Client: The target is avian beta-microseminoprotein, with this sequence: YCFQKINRPGESDEGCILDGKLYPFGEISRTENCYRCSCSRDAMRCCTLFHTPVGYNKEKCKVVFNKESCNYDVVQKDDPSKECFVYSRV

The starting design is a 92-residue minibinder: GEIIYILDKEFIEERIEENNLSDEQIIFFLFAEILYAHYKEEIPLLKEEIGDLIEEIIKKNKEFVKKVKKLSLEERIKEIDENLKKIVKELQ

Co-folded model of the target and the binder:
């Protein structure tokens, strides 16, 4: 998904603040919470880098976010060291 | 600042190309993900349940999904954006 954060006047003269972190004006390829963004004085526009799992076994599997890969892992509820098959993501 | 969630056409087109889902499925899953993200900001949700919550949101909007199934991509985006605004108001 995408979102826009409207910057308030005087919020920062050096960039955009997102999730308590300052990013410089311009293009940001990866934020701390895994967005790609454009940052201007007026607004910050972001889209997700991650793909949310939607097609997997909901009874036996769970979704875990991995900040290092900027994506979700789908693992077994009974043994999280074992992965699940994912046939669709958004 | 104020956060406004966006059904961005270019982003949706990229995700349609990258996925083996139908256009309508991708748009509705993005709709559900936006609603989940909105709830997370106001009402903390368990992250390990995100897939179950997305499926549940889709089920609750089943009749709306049938309504927009016949529409073009641009018309679907518009109808879902209008429905998002309505749902967000009802949750406030």

How does it sit?

Consultant: Every structure and binding outcome here is computed rather than measured. The binder's opening strand pairs, backbone to backbone, with target Cys2, Gln4 and Ile6. Its first helix meets target Cys47 and the following loop, its second covers target Tyr1 and Val90, and its third reaches target Val54 and Lys58.

Client: The first candidate has isoleucine in place of Phe11, which rests against target Tyr1, Cys2 and Cys47 from the first helix. Stronger or weaker?

Consultant: Predicted to be far weaker, with no reliable pose. Isoleucine probably cannot cover the patch that the flat ring spans.

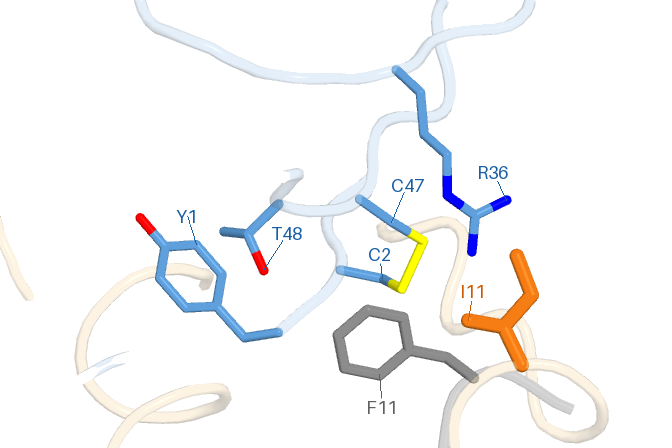
Isoleucine (orange) in place of binder Phe11 (gray), overlaid on the earlier pose, with target Tyr1, Cys2 and Cys47 in blue. Here and below, any dashes link polar atoms that lie close in one sampled model; the text follows the consensus of the predictions, so the two can differ.

Client: Second-helix Glu33 touches target Tyr1 and hydrogen-bonds to target Thr52. Does aspartate in its place enhance binding?

Consultant: No, it reduces predicted binding. Both contacts survive, so they don't explain the loss, though the shorter side chain may make them less comfortably.

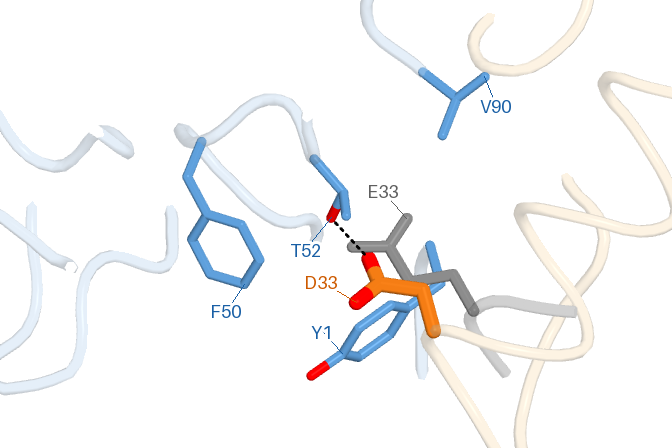
Aspartate in place of binder Glu33, with target Tyr1 and Thr52.

Client: How does valine in place of that same Glu33 change binding?

Consultant: It sharply erodes predicted binding, and no dependable pose emerges. Taken with aspartate, this suggests that both reach and a polar tip matter.

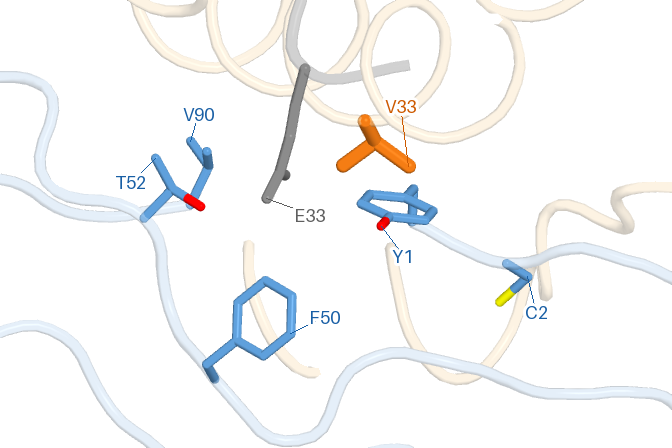
Valine in place of binder Glu33, overlaid on the earlier pose beside target Tyr1 and Thr52.

Client: First-helix Arg15 hydrogen-bonds to the target backbone at Thr48, Phe50 and Val90. How does tryptophan in its place alter the interaction?

Consultant: The modelled interaction is greatly diminished. Tryptophan lies against target His51 and Val90 and hydrogen-bonds to that histidine, but the backbone bonds vanish and the pose shifts. A rigid ring with a single donor apparently cannot replace arginine's fan of donors.

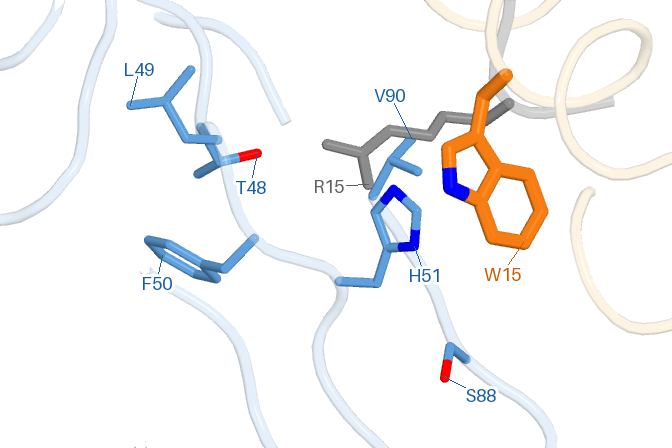
Tryptophan in place of binder Arg15, with target Thr48, Phe50, His51 and Val90.

Client: Binder loop residue Asp8 touches target Cys2 and forms a salt bridge with target Arg45. Is alanine in its place stronger or weaker?

Consultant: Far weaker by prediction, without a credible pose. The carboxylate may matter for pairing charges or for shaping the loop.

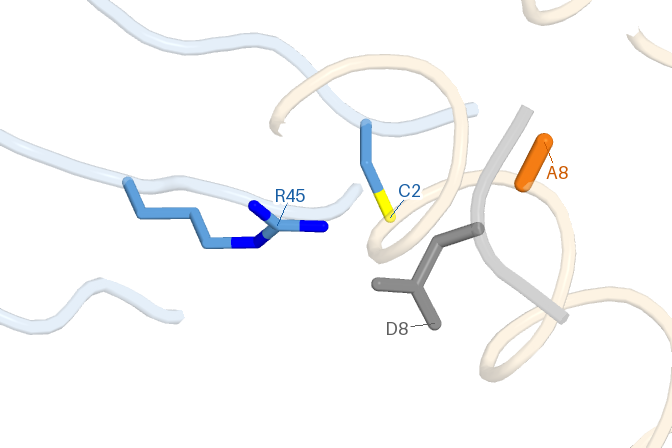
Alanine in place of binder Asp8, overlaid on the earlier pose beside target Cys2 and Arg45.

Client: In the binder's strand, Ile4 pairs its backbone with target Gln4. Does histidine in its place enhance binding?

Consultant: No, it greatly reduces computed binding. The pairing persists and histidine touches target Ile6, but binder Arg15 loses its bonds to target Thr48. Isoleucine favors strands, so replacing it may subtly disturb the seating.

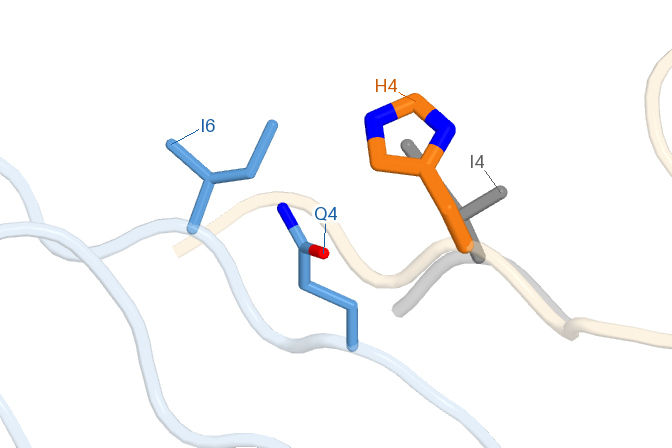
Histidine in place of binder Ile4, with target Gln4 and Ile6.

Client: What does leucine in place of Asp8, the loop partner of target Cys2 and Arg45, do to binding?

Consultant: It severely erodes expected binding and leaves the placement uncertain. Leucine is near aspartate's size yet fares like alanine, which points to a need for polarity.

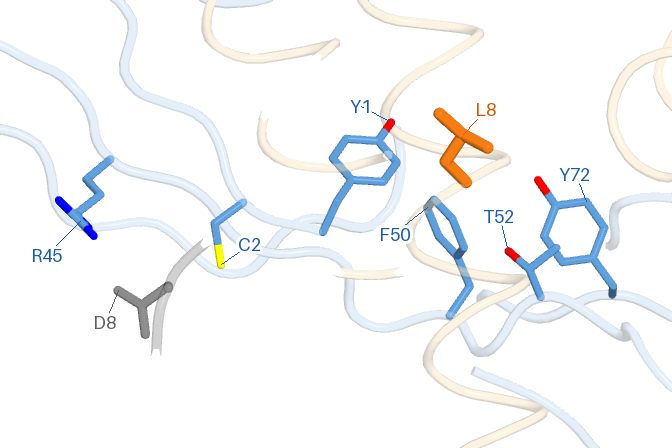
Leucine in place of binder Asp8, overlaid on the earlier pose beside target Cys2 and Arg45.

Client: Leu21, in the loop after the binder's first helix, leans on target Ser88. How does tyrosine in its place alter the interaction?

Consultant: The predicted interaction is enhanced, making this the current lead. Tyrosine only grazes target His51 and Arg89, but the pose shifts: binder Ala32 meets target Val90, and binder Asp52 forms a salt bridge with target Lys58. Some contacts go, including binder Glu33's bond to target Thr52. The benefit probably comes from the overall reseating.

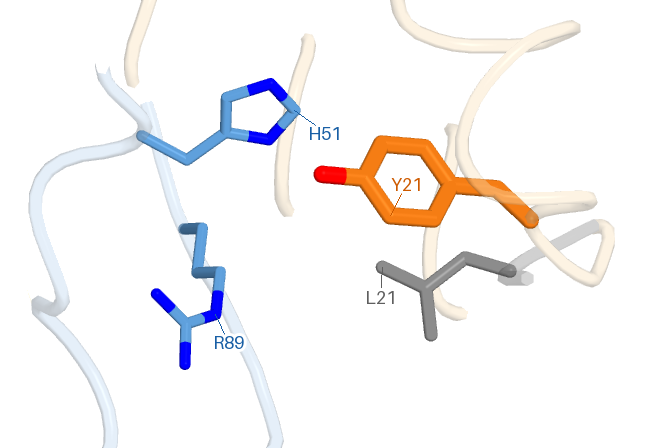
Tyrosine in place of binder Leu21, with the old binder overlaid on the new pose beside target His51 and Arg89.

Client: Second-helix Ala32 now touches target Val90. With histidine in its place, stronger or weaker?

Consultant: Stronger in the predictions, so the mutation joins Tyr21 in the current lead. Histidine keeps the Val90 contact, while binder Asp8 and Asp52 settle against target Cys47 and Lys58, respectively. The larger side chain plausibly gives a snugger fit.

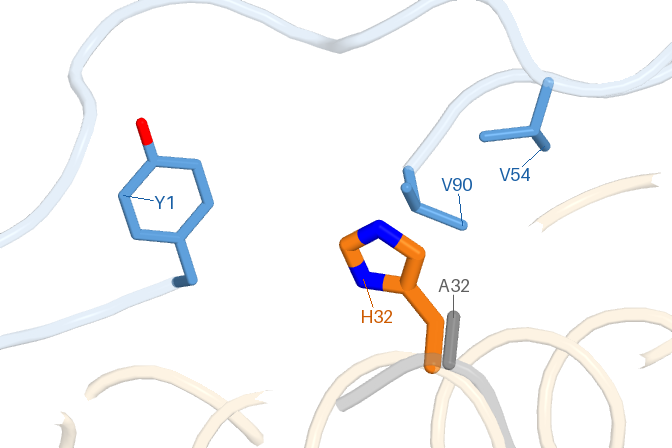
Histidine in place of binder Ala32, with target Tyr1, Val54 and Val90.

Client: In this lead, binder Asp8 lies against target Cys2 and Cys47. Does leucine in its place enhance binding here?

Consultant: No, predicted binding falls steeply, again with no trustworthy pose. Aspartate matters even without an evident salt bridge, which hints at a role in shaping the loop.

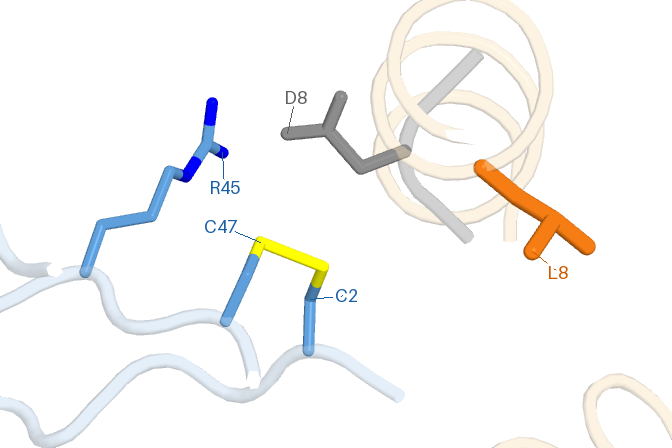
Leucine in place of binder Asp8, overlaid on the earlier pose beside target Cys2, Arg45 and Cys47.

Client: Third-helix Gly51 hardly reaches target Val54. How does valine in its place change binding?

Consultant: It boosts modelled binding and is carried into the current lead. Valine nestles against Val54, and binder Gln25 gains contacts with target Tyr87 and Ser88, though a few others lapse. Valine likely fills a hydrophobic gap that glycine leaves open.

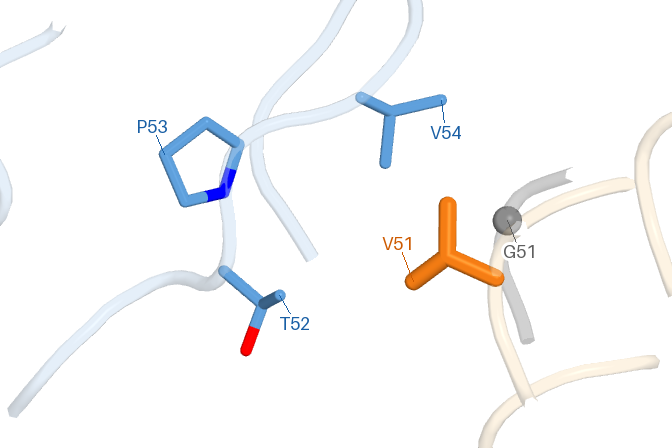
Valine in place of binder Gly51, with target Thr52, Pro53 and Val54.

Client: Second-helix Glu24 just brushes target Tyr87. How does leucine in its place alter the interaction?

Consultant: The computed interaction is essentially unaltered, so the lead stands. Leucine also only skims Tyr87, probably too distant to benefit from being hydrophobic.

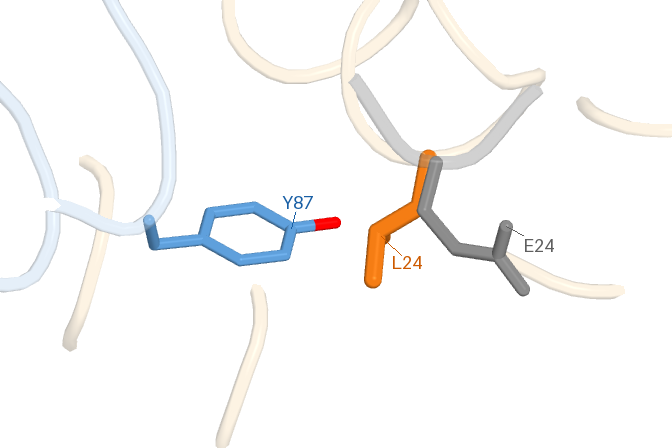
Leucine in place of binder Glu24, with target Tyr87.

Client: And leucine in place of His32, which sits against target Val90: stronger or weaker?

Consultant: Neither; they are predicted to be about equal, and histidine stays. Leucine contacts target Thr52 instead, while hydrogen bonds around target His51 rearrange. Filling space here may matter more than the particular chemistry.

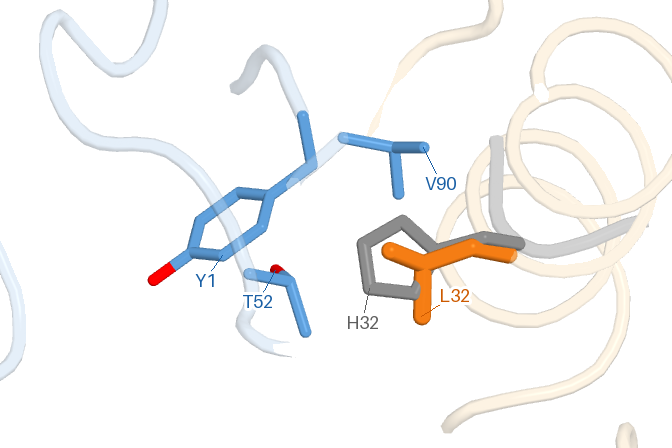
Leucine in place of binder His32, with target Tyr1, Thr52 and Val90.

Client: Binder Arg15 now bonds to target His51 as well as the target backbone. Does alanine in its place enhance binding?

Consultant: No, it reduces expected binding. Alanine scarcely reaches His51, and the salt bridge from binder Asp52 to target Lys58 also goes. As with tryptophan, losing arginine's hydrogen bonds is the likely cost.

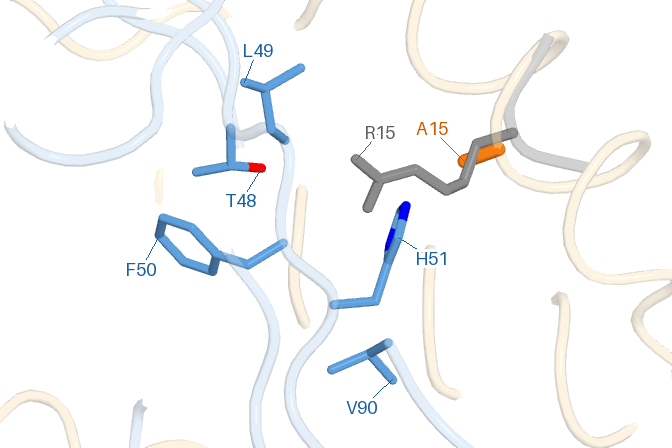
Alanine in place of binder Arg15, with target Thr48, Phe50, His51 and Val90.

Client: Second-helix Phe29 presses on target Val90. How does tryptophan in its place change binding?

Consultant: It leaves predicted binding about as is and isn't kept. Tryptophan holds the same contact while nearby hydrogen bonds reshuffle, so either ring seems sufficient.

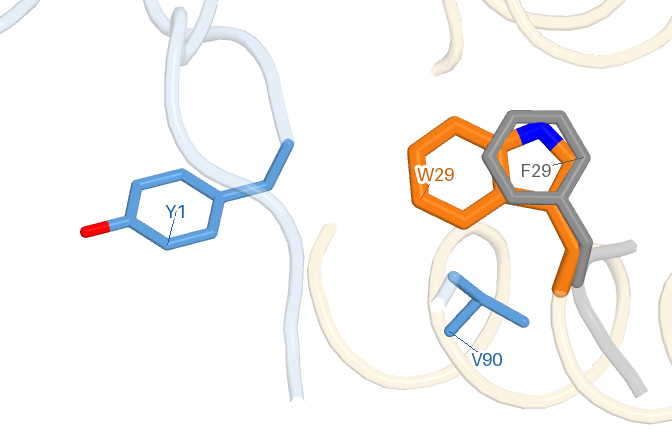
Tryptophan in place of binder Phe29, with target Tyr1 and Val90.

Client: Ile3, on the binder's strand, lies against target Phe3 and Lys5. How does tyrosine in its place alter the interaction?

Consultant: The modelled interaction is much the same, so isoleucine remains. Tyrosine keeps both contacts, reaches target Leu18 and hydrogen-bonds to target Asp19, but binder Glu2 loses its backbone pairing with target Ile6. The gains and loss may cancel.

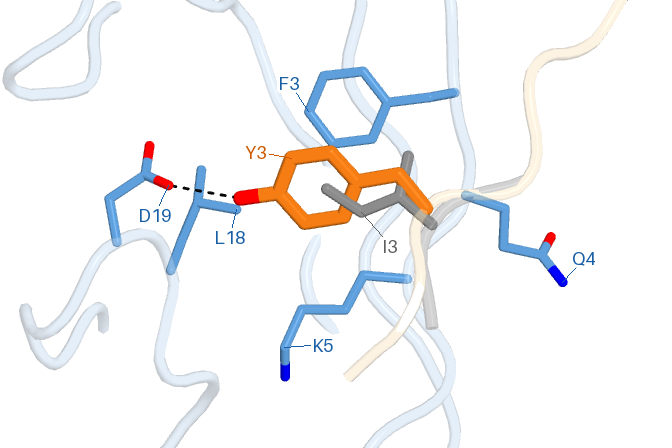
Tyrosine in place of binder Ile3, with target Phe3, Lys5, Leu18 and Asp19.

Client: On the same strand, Tyr5 contacts target Tyr1 and Phe3. Is a candidate with asparagine in its place stronger or weaker?

Consultant: Neither; it is computed to be about equal, and the lead is unchanged. Asparagine makes only glancing contact with target Cys2 and Phe3, suggesting that the ring adds little to the strand pairing.

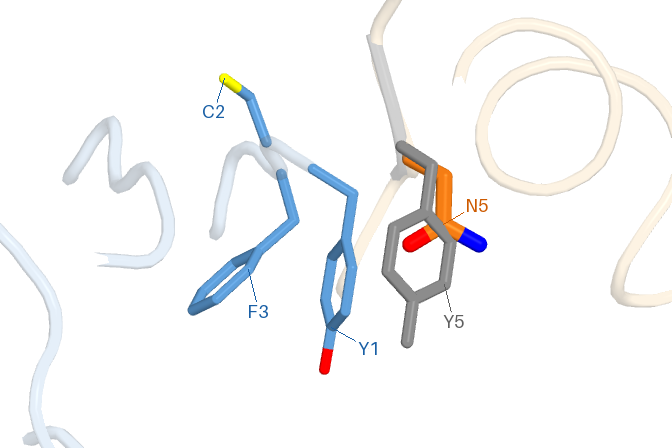
Asparagine in place of binder Tyr5, with target Tyr1, Cys2 and Phe3.

Client: Third-helix Glu56 has no lasting contact with the target. Does lysine in its place enhance binding?

Consultant: No, predicted binding is effectively unaltered, and the mutation is dropped. Binder Lys47 gains contact with target Tyr1, but the new lysine finds no consistent partner, which probably explains why reversing the charge is tolerated.

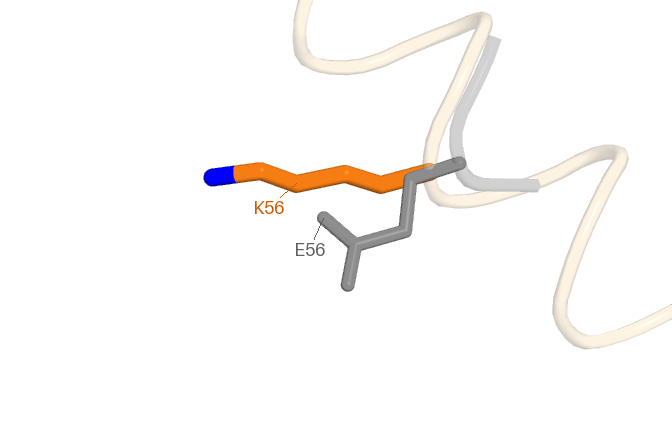
Lysine in place of binder Glu56, with no target residue close enough to draw.

Client: Which design comes out best overall?

Consultant: The one with tyrosine in place of Leu21, histidine in place of Ala32 and valine in place of Gly51. It is predicted to bind far better than the start, with a confidently modelled interface. Its sequence is: GEIIYILDKEFIEERIEENNYSDEQIIFFLFHEILYAHYKEEIPLLKEEIVDLIEEIIKKNKEFVKKVKKLSLEERIKEIDENLKKIVKELQ

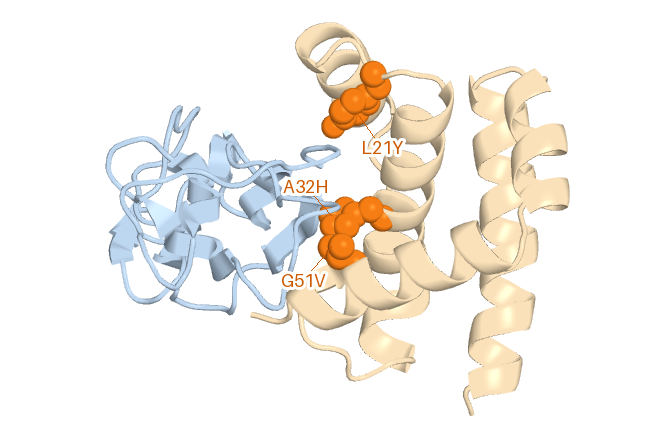
The whole final complex, with the target pale blue, the binder pale orange, and binder Tyr21, His32 and Val51 as orange spheres.

Client: So what does this target want from a binder?

Consultant: The predictions favor a strand paired with the target's first strand, with isoleucine at binder position 4 and aspartate in the loop at 8. They favor an aromatic ring at 11 over target Tyr1, Cys2 and Cys47, arginine at 15 to bond with the target backbone, and glutamate's reach at 33 beside target Tyr1.

Around that core, they prefer tyrosine at 21, something larger than alanine at 32, and a hydrophobic valine at 51 against target Val54. Binder positions 3, 5, 24, 29 and 56 tolerate the mutations tried, without clear gain. The changes to avoid are histidine at 4, nonpolar replacements for Asp8, removing Phe11's ring, giving up Arg15's hydrogen bonds and shortening Glu33.